# Substitutions in a minibinder against a Solibacillus CC/Se motif protein

The target is a CC/Se motif family (seleno)protein from Solibacillus, possibly a single domain of it.

Target sequence: MHIELDANTKQWIQSKGKPVSVKMIQVTACCAPPVQECMTHFGKPRDLHNYAEFKIDNSAIFVEKYLLRHEKMILKLTGIGIFKTITARFS

Starting binder: SEFERLLEELAGDDPEYKEMARTIIKLVEQARKEDGEEAARALAQISVQILKLTKGEGPDPEDVLAFIYRRGKKVLRQIREQRRKLNQ

Backbone model:
């Protein structure tokens, strides 16, 4: 898997001083079909054996093994204020 | 309400989760004012579901809240789009 991120996102991750974890979760709501969506968070995952570790400069990125079926992951910083977050897209 | 009670039960005694719960309640009430009861119910449902899936699993409350907010905006957008189609 190849991981892409811009300088802004890289700086944000480095400023946190923590690893980044990416996993798939399934979410449902009334009035909408079920959606699988990637959740990204800072910190190591609890079940490390289900993740692959990648290094980007001095930062570790853990990706859930199911997601490795994709060739590329794109990480991007989005949002503002307390809702600022890293999003993951795959191709 | 039943949603607020459930959310506070899921938050437990952790101050960060309690603050997150209060923020989610405000987001749901704003959705009710701007987009109606259906929108508020949808946002409440995804908030509880995400909290159940993530508490104790690694993510901090800050990351959980950001994800709920992002997913919630998408659901509200879908509801607004459905309403525009019905008005055509």
């Amino acid at each position: 898997m190849h991981i892409e991120l811009d300088a802004n996102t890289k700086q944000w991750i480095q400023s946190k001083g923590k690893p980044v974890s990416v996993k798939m979760i399934q979410v449902t709501a009334c009035c909408a079909p079920p959606v699988q969506e990637c959740m990204t968070h800072f910190g190591k995952p609890r079940d490390l054996h289900n993740y692959a570790e990648f290094k980007i400069d001095n930062s570790a990125i853990f990706v859930e093994k199911y997601l490795l079926r994709h060739e590329k992951m794109i990480l991007k910083l989005t949002g503002i204020g307390i809702f600022k977050t890293i999003t993951a897209r795959f191709s | 309400s039943e949603f607020e009670r459930l959310l506070e039960e899921l938050a437990g005694d952790d101050p960060e989760y309690k603050e997150m719960a209060r923020t989610i309640i405000k987001l749901v009430e704003q959705a009710r004012k701007e987009d109606g009861e259906e929108a508020a119910r949808a946002l409440a449902q995804i908030s509880v579901q995400i909290l159940k899936l993530t508490k104790g699993e690694g993510p901090d409350p800050e990351d959980v809240l950001a994800f709920i907010y992002r997913r919630g905006k998408k659901v509200l957008r879908q509801i607004r789009e459905q309403r525009r189609k019905l008005n055509q």

Every structure and change in binding described here is a computed prediction rather than a measurement.

## Round 1: Gly56Pro and Glu62Phe

Problem: The binder's loop residue Gly56 makes a backbone hydrogen bond to target Arg46, and Glu62 in helix 4 grazes target Lys16. How do proline and phenylalanine fare there?

Solution: The pair ranks lower. The hydrogen bond survives and Phe62 only brushes target Ile82, while binder Gln49 loses contacts with target Thr28. Either substitution could be responsible.

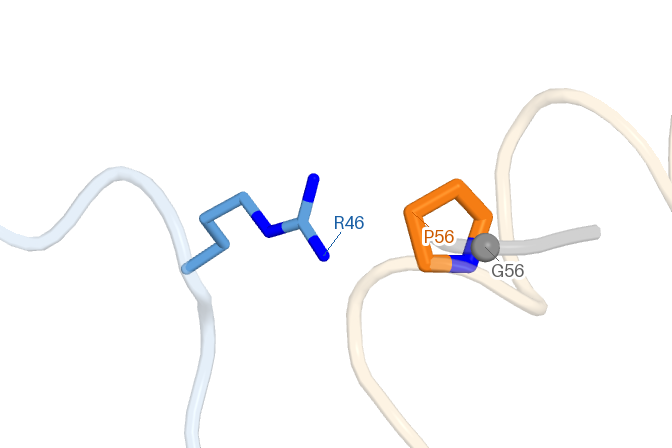
Gly56Pro beside target Arg46, with the old residue in gray, the new in orange and the target's residues in blue. Throughout, dashed lines are the polar contacts of just the one model drawn; the text counts only contacts that most of the models share.

## Round 2: Gln45Glu and Arg70Lys

Problem: In binder helix 3, Gln45 touches target Cys30 and hydrogen-bonds to its backbone. Arg70, in helix 4, pairs with target Glu37 and rests on Thr87. What do glutamate and lysine change?

Solution: The ranking is essentially unchanged, so the starting design stays. Glu45 keeps the same contacts and Lys70 only skims the target, suggesting that this salt bridge is dispensable.

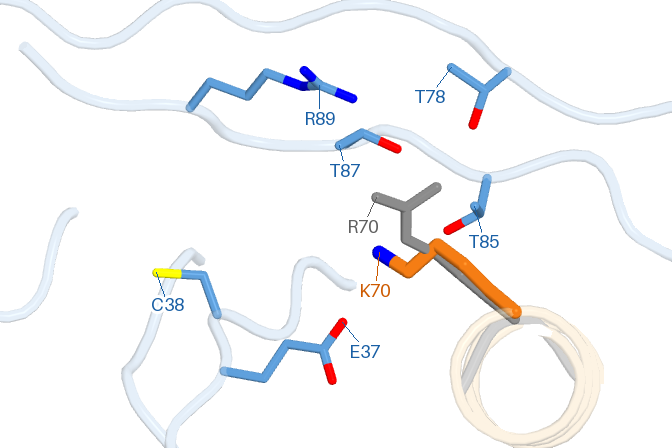
Arg70Lys with target Glu37, Thr85 and Thr87.

## Round 3: Glu57Tyr

Problem: Glu57, in the binder loop, lightly touches target Arg46. What does an aromatic ring do here?

Solution: The calculation disfavors it. Tyr57 does lie against Arg46, but that may not repay the loss of a negative charge near a basic patch.

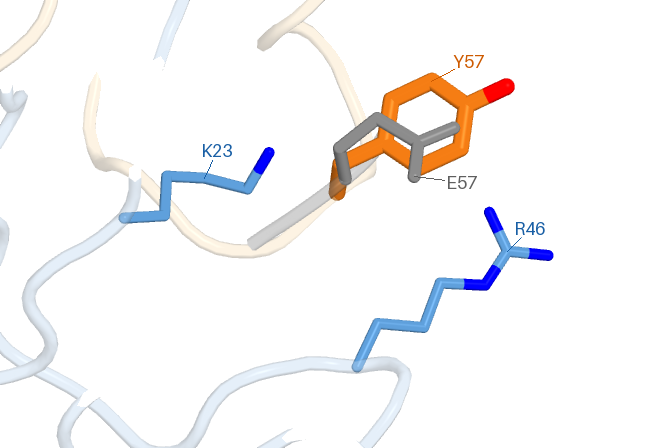
Glu57Tyr with target Lys23 and Arg46.

## Round 4: Phe67Met

Problem: Phe67, in binder helix 4, sits on the target's strand residues Ile25, Glu37 and Met39. Can methionine take its place?

Solution: Binding is predicted to weaken sharply, and the binder cannot be placed reliably. A flexible chain probably cannot replace the ring's broad, rigid surface.

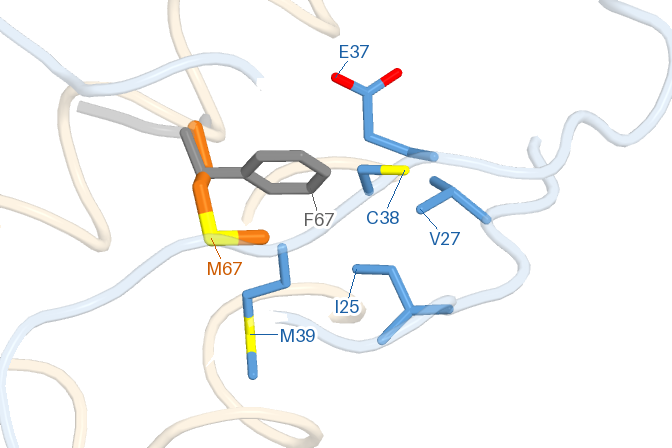
Phe67Met with target Ile25, Glu37 and Met39.

## Round 5: Glu57Pro

Problem: Binder Glu57 has only its glancing contact with target Arg46. How does proline compare?

Solution: It ranks lower, with much the same faint contact. Like tyrosine, proline removes the negative charge, a possible shared cause; it also restricts the backbone.

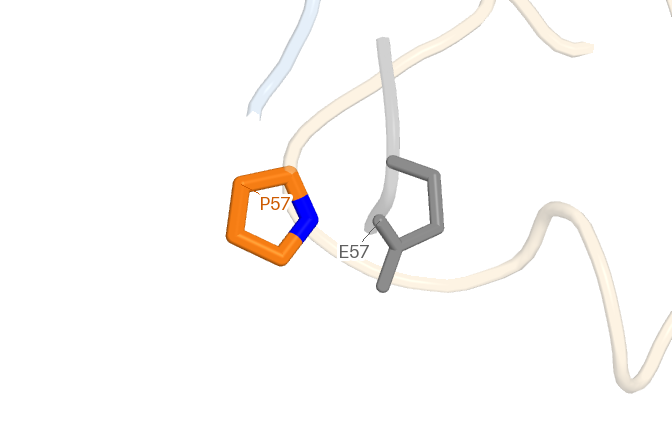
Glu57Pro, with the old binder laid onto the new pose and no target residue close enough to draw.

## Round 6: Gly58Pro

Problem: Gly58, in the binder loop, grazes target His41 and Arg46. What happens with proline?

Solution: This is expected to be a weaker binder. Pro58 brushes target Phe42 and Lys44, and binder Pro59 comes off target Met39. The loop may need glycine's freedom to seat its neighbor.

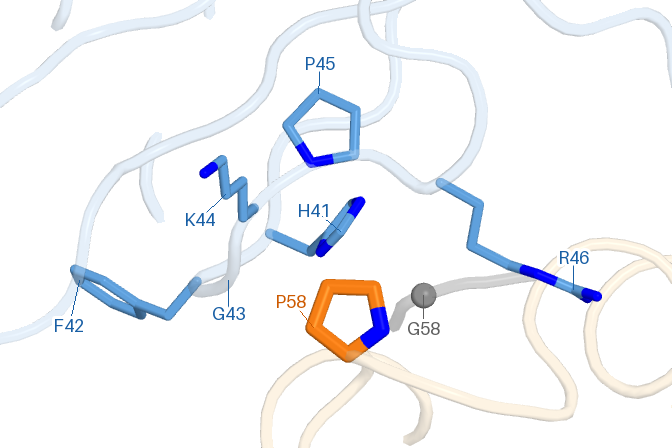
Gly58Pro near target His41, Phe42, Lys44 and Arg46.

## Round 7: Pro59Arg

Problem: The binder's loop residue Pro59 lies against target Met39 and His41. Does arginine suit this spot?

Solution: The design ranks far lower and has no trustworthy pose. A long, charged side chain is probably a poor match for this largely nonpolar patch.

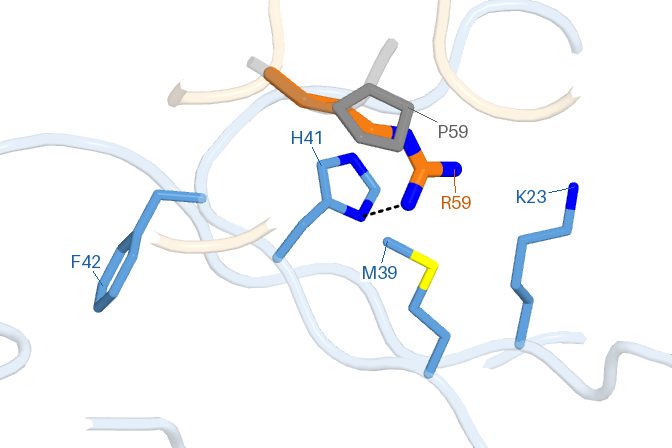
Pro59Arg with target Lys23, Met39 and His41.

## Round 8: Asp63Ser and Phe67Arg

Problem: In binder helix 4, Asp63 touches target His41 and hydrogen-bonds to the Phe42 backbone, while Phe67 covers target Ile25, Glu37 and Met39. How do serine and arginine compare?

Solution: Together they are predicted to destabilize the complex. Ser63 loses the hydrogen bond. Arg67 reaches Met39 and pairs with Glu37, but leaves Ile25, and binder Arg70 loses its own Glu37 bridge. The new salt bridge seems merely to replace an old one.

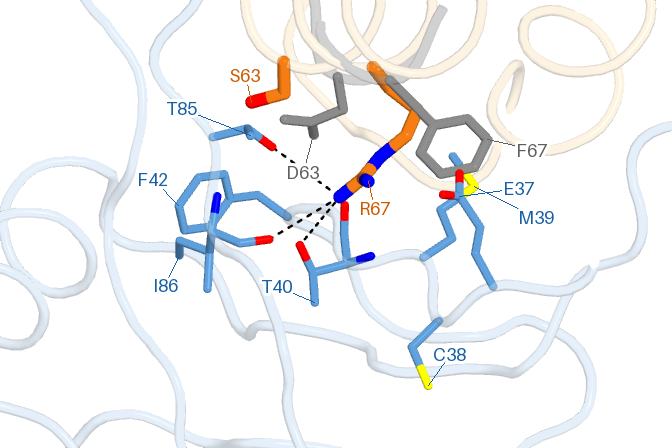
Phe67Arg and Asp63Ser with target Glu37, Met39 and Phe42.

## Round 9: Pro59Ile

Problem: Binder Pro59 rests on target Met39 and His41. What does isoleucine do there?

Solution: Binding is predicted to strengthen, and this becomes the running best. Ile59 keeps both partners, and its branched hydrocarbon probably covers them better. Elsewhere, binder Glu57 gains a salt bridge to target Lys23, while binder Gln45 loses its grip on Cys30.

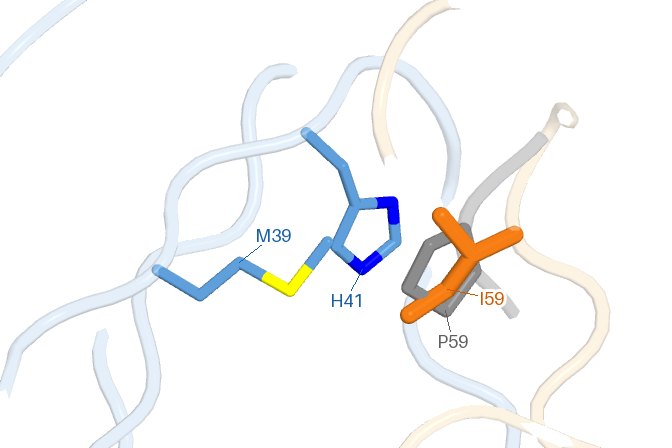
Pro59Ile with target Met39 and His41.

## Round 10: Ala66Ser and Arg70Asn

Problem: In helix 4 of the running best, Ala66 touches target Phe83, and Arg70 rests on target Thr87 and hydrogen-bonds to the Cys38 backbone. What do serine and asparagine bring?

Solution: The pair is disfavored by the calculation. Ser66 hydrogen-bonds to the target backbone at Ile82 and Lys84, and Asn70 at Phe83, but Arg70's contacts and the Glu57 salt bridge disappear. The new bonds may not repay the cost of shedding water.

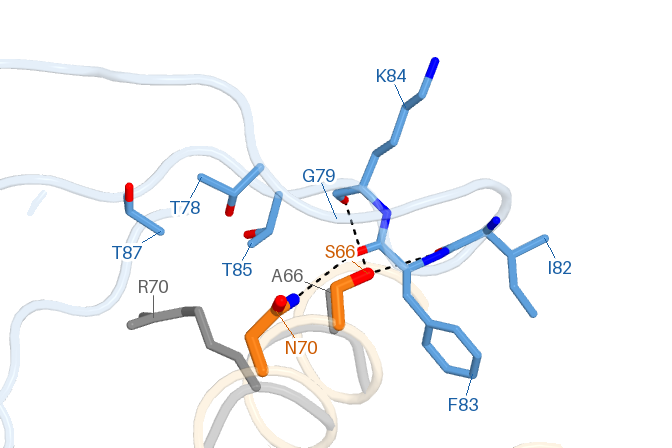
Ala66Ser and Arg70Asn with target Ile82, Phe83, Lys84 and Thr87.

## Round 11: Ile46Thr and Arg71Gln

Problem: Binder Ile46 (helix 3) and Arg71 (helix 4) both touch target Val27, and Arg71 also pairs with target Glu37. How do threonine and glutamine fare?

Solution: The pair ranks higher and is carried forward. Thr46 makes no lasting contact, and Gln71 lies against Glu37. Binder Phe67 now reaches Val27 and Ala66 reaches target Thr85, so smaller side chains may let helix 4 settle more closely. Neither substitution can be credited alone.

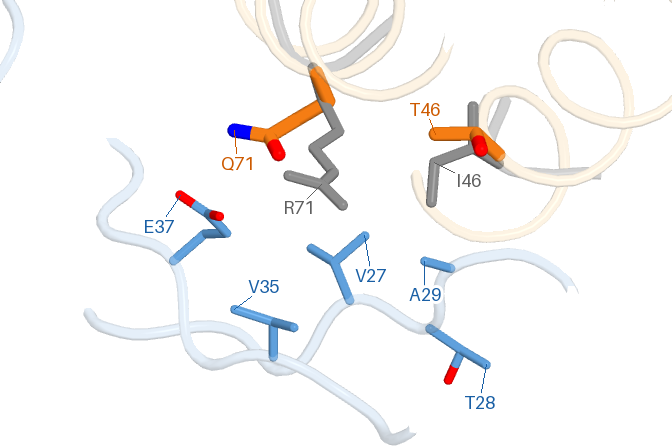
Arg71Gln and Ile46Thr with target Val27, Val35 and Glu37.

## Round 12: Gln45Val and Tyr69Phe

Problem: Binder Gln45 now just skims target Cys30, while Tyr69 in helix 4 lies against target Phe83. What comes of valine and phenylalanine?

Solution: The expected result is a weaker binder. Val45 meets target Ala32 and Phe69 stays on Phe83, but binder Gln49 loses its hydrogen bonds to target Thr28. That loss may contribute, though the substitutions cannot be separated.

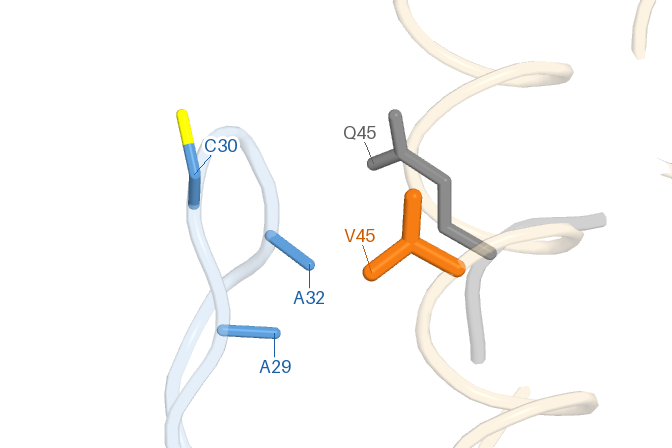
Gln45Val with target Ala29, Cys30 and Ala32.

## Round 13: Tyr69Met

Problem: Binder Tyr69 meets target Phe83, ring against ring. Can methionine do the same job?

Solution: The calculation strongly disfavors it. Met69 still touches Phe83, but binder Leu65 and Ala66 lose that contact, and Ala66 also leaves target Thr85. Tyrosine appears to hold the surrounding cluster together.

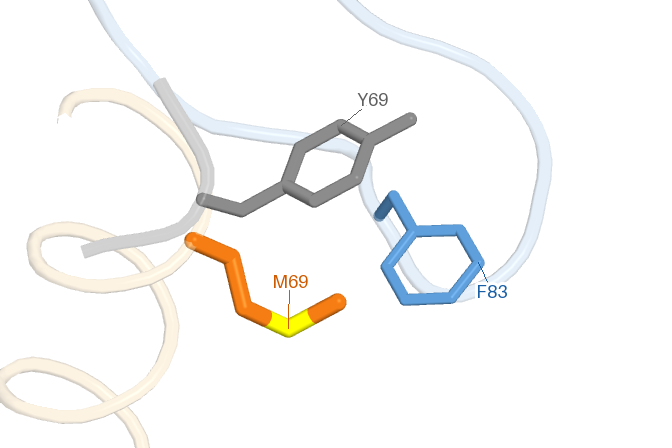
Tyr69Met with target Phe83.

## Round 14: Leu53Met and Leu65Trp

Problem: Leu53 in binder helix 3 grazes target Gln26, and Leu65 in helix 4 sits on target Phe83. What do methionine and tryptophan change?

Solution: Predicted binding weakens. Met53 reaches target Ile25 and Val27, and binder Met20 gains target Ile82 and Phe83, but Trp65 hardly meets Phe83 and binder Gln49 leaves target Thr28. These mixed changes point to no clear cause.

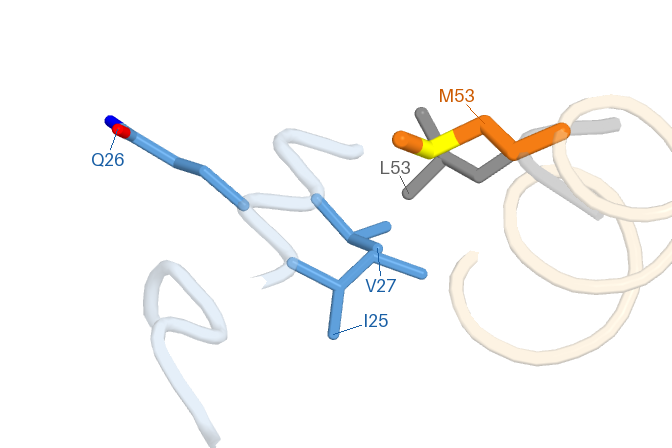
Leu53Met with target Ile25, Gln26 and Val27.

## Round 15: Phe67Trp

Problem: Binder Phe67 now covers target Ile25, Val27, Glu37 and Met39. How does a larger ring compare?

Solution: It is predicted to destabilize the complex greatly. Trp67 keeps Glu37 and Met39, adds target Cys38 and hydrogen-bonds to the Thr40 backbone, but abandons Ile25 and Val27. Methionine and arginine also appear in lower-ranked designs, so the site seems to fit phenylalanine's particular shape.

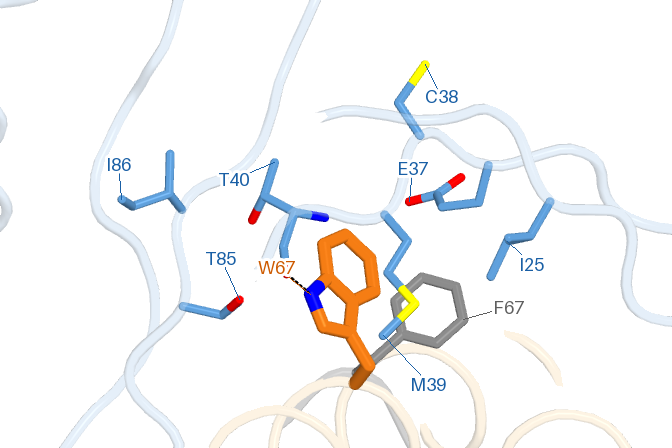
Phe67Trp with target Ile25, Glu37, Cys38, Met39 and Thr40.

## Round 16: Leu27Val

Problem: Leu27, in binder helix 2, touches target Phe83. What is the effect of valine?

Solution: The design ranks lower. Val27 makes no persistent target contact, probably because it is too short to reach the ring.

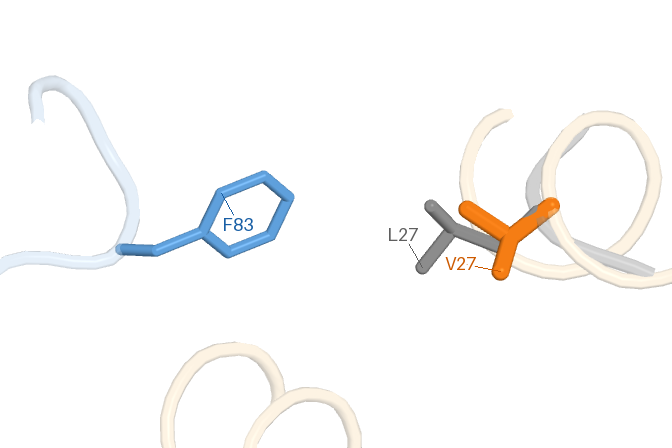
Leu27Val with target Phe83.

## Round 17: Gln49Thr and Gly58Asp

Problem: Gln49 in binder helix 3 lies on target Val27 and Thr28, hydrogen-bonding to the latter's side chain and backbone. Loop residue Gly58 grazes target Arg46. How do threonine and aspartate fare?

Solution: This pair is expected to weaken binding. Thr49 only brushes its neighbors on the target, and Asp58 skims target His41 and Phe42. Shorter reach at 49 or, as with proline, losing glycine at 58 could explain it.

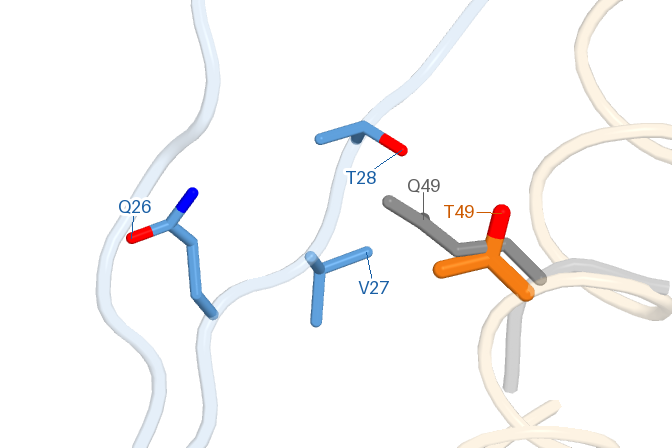
Gln49Thr with target Gln26, Val27 and Thr28.

## Round 18: Leu65Phe

Problem: Binder Leu65 rests against target Phe83. What does phenylalanine do in its place?

Solution: The calculation favors it, and it becomes the running best. Phe65 itself has little contact with Phe83, but binder Glu19 and Met20 gain target Ile82, and Met20 also gains Phe83, while binder Gln49 leaves target Thr28. The benefit may be indirect, through helix 2. The lower-ranked round 14 shows similar shifts, however, so contacts alone do not explain it.

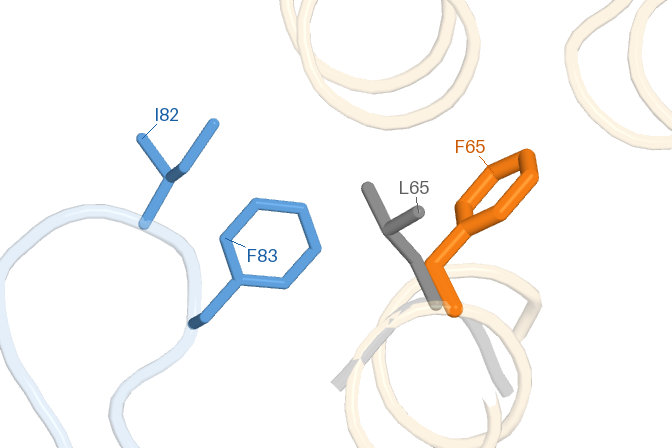
Leu65Phe with target Ile82 and Phe83.

## The final design

The overall best carries Ile46Thr, Pro59Ile, Leu65Phe and Arg71Gln. It ranks far higher than the start, and its interface is predicted with confidence.

Final binder: SEFERLLEELAGDDPEYKEMARTIIKLVEQARKEDGEEAARALAQTSVQILKLTKGEGIDPEDVFAFIYRQGKKVLRQIREQRRKLNQ

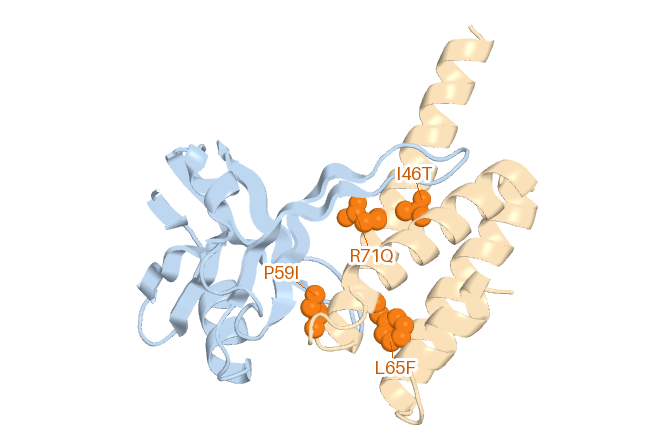
The final complex, with the target in pale blue, the binder in pale orange and the side chains that differ from the start as orange spheres.

## What this target wants

On the target's strands, the predictions favor well-fitted nonpolar side chains: binder Phe67 over Ile25, Glu37 and Met39, and Ile59 over Met39 and His41. Around target Ile82 and Phe83, they favor a cluster of binder Tyr69, Phe65 and helix 2 residues, including Met20 and leucine rather than valine at 27.

Polar contacts border these patches in the final model. Binder Asp60 and Glu62 pair with target Lys18 and Lys16, Asp63 hydrogen-bonds to the target's Phe42 backbone, and binder Arg70 and Lys74 pair with target Glu37. Thr46 and Gln71 are favored as a pair, despite giving up a salt bridge.

The predictions most strongly disfavor methionine or tryptophan at binder position 67, methionine at 69 and arginine at 59. They also favor keeping Glu57 and Gly58 in the loop over proline at either position. An added hydrogen bond or salt bridge is not enough for a higher ranking, especially when it comes at the expense of the nonpolar fit.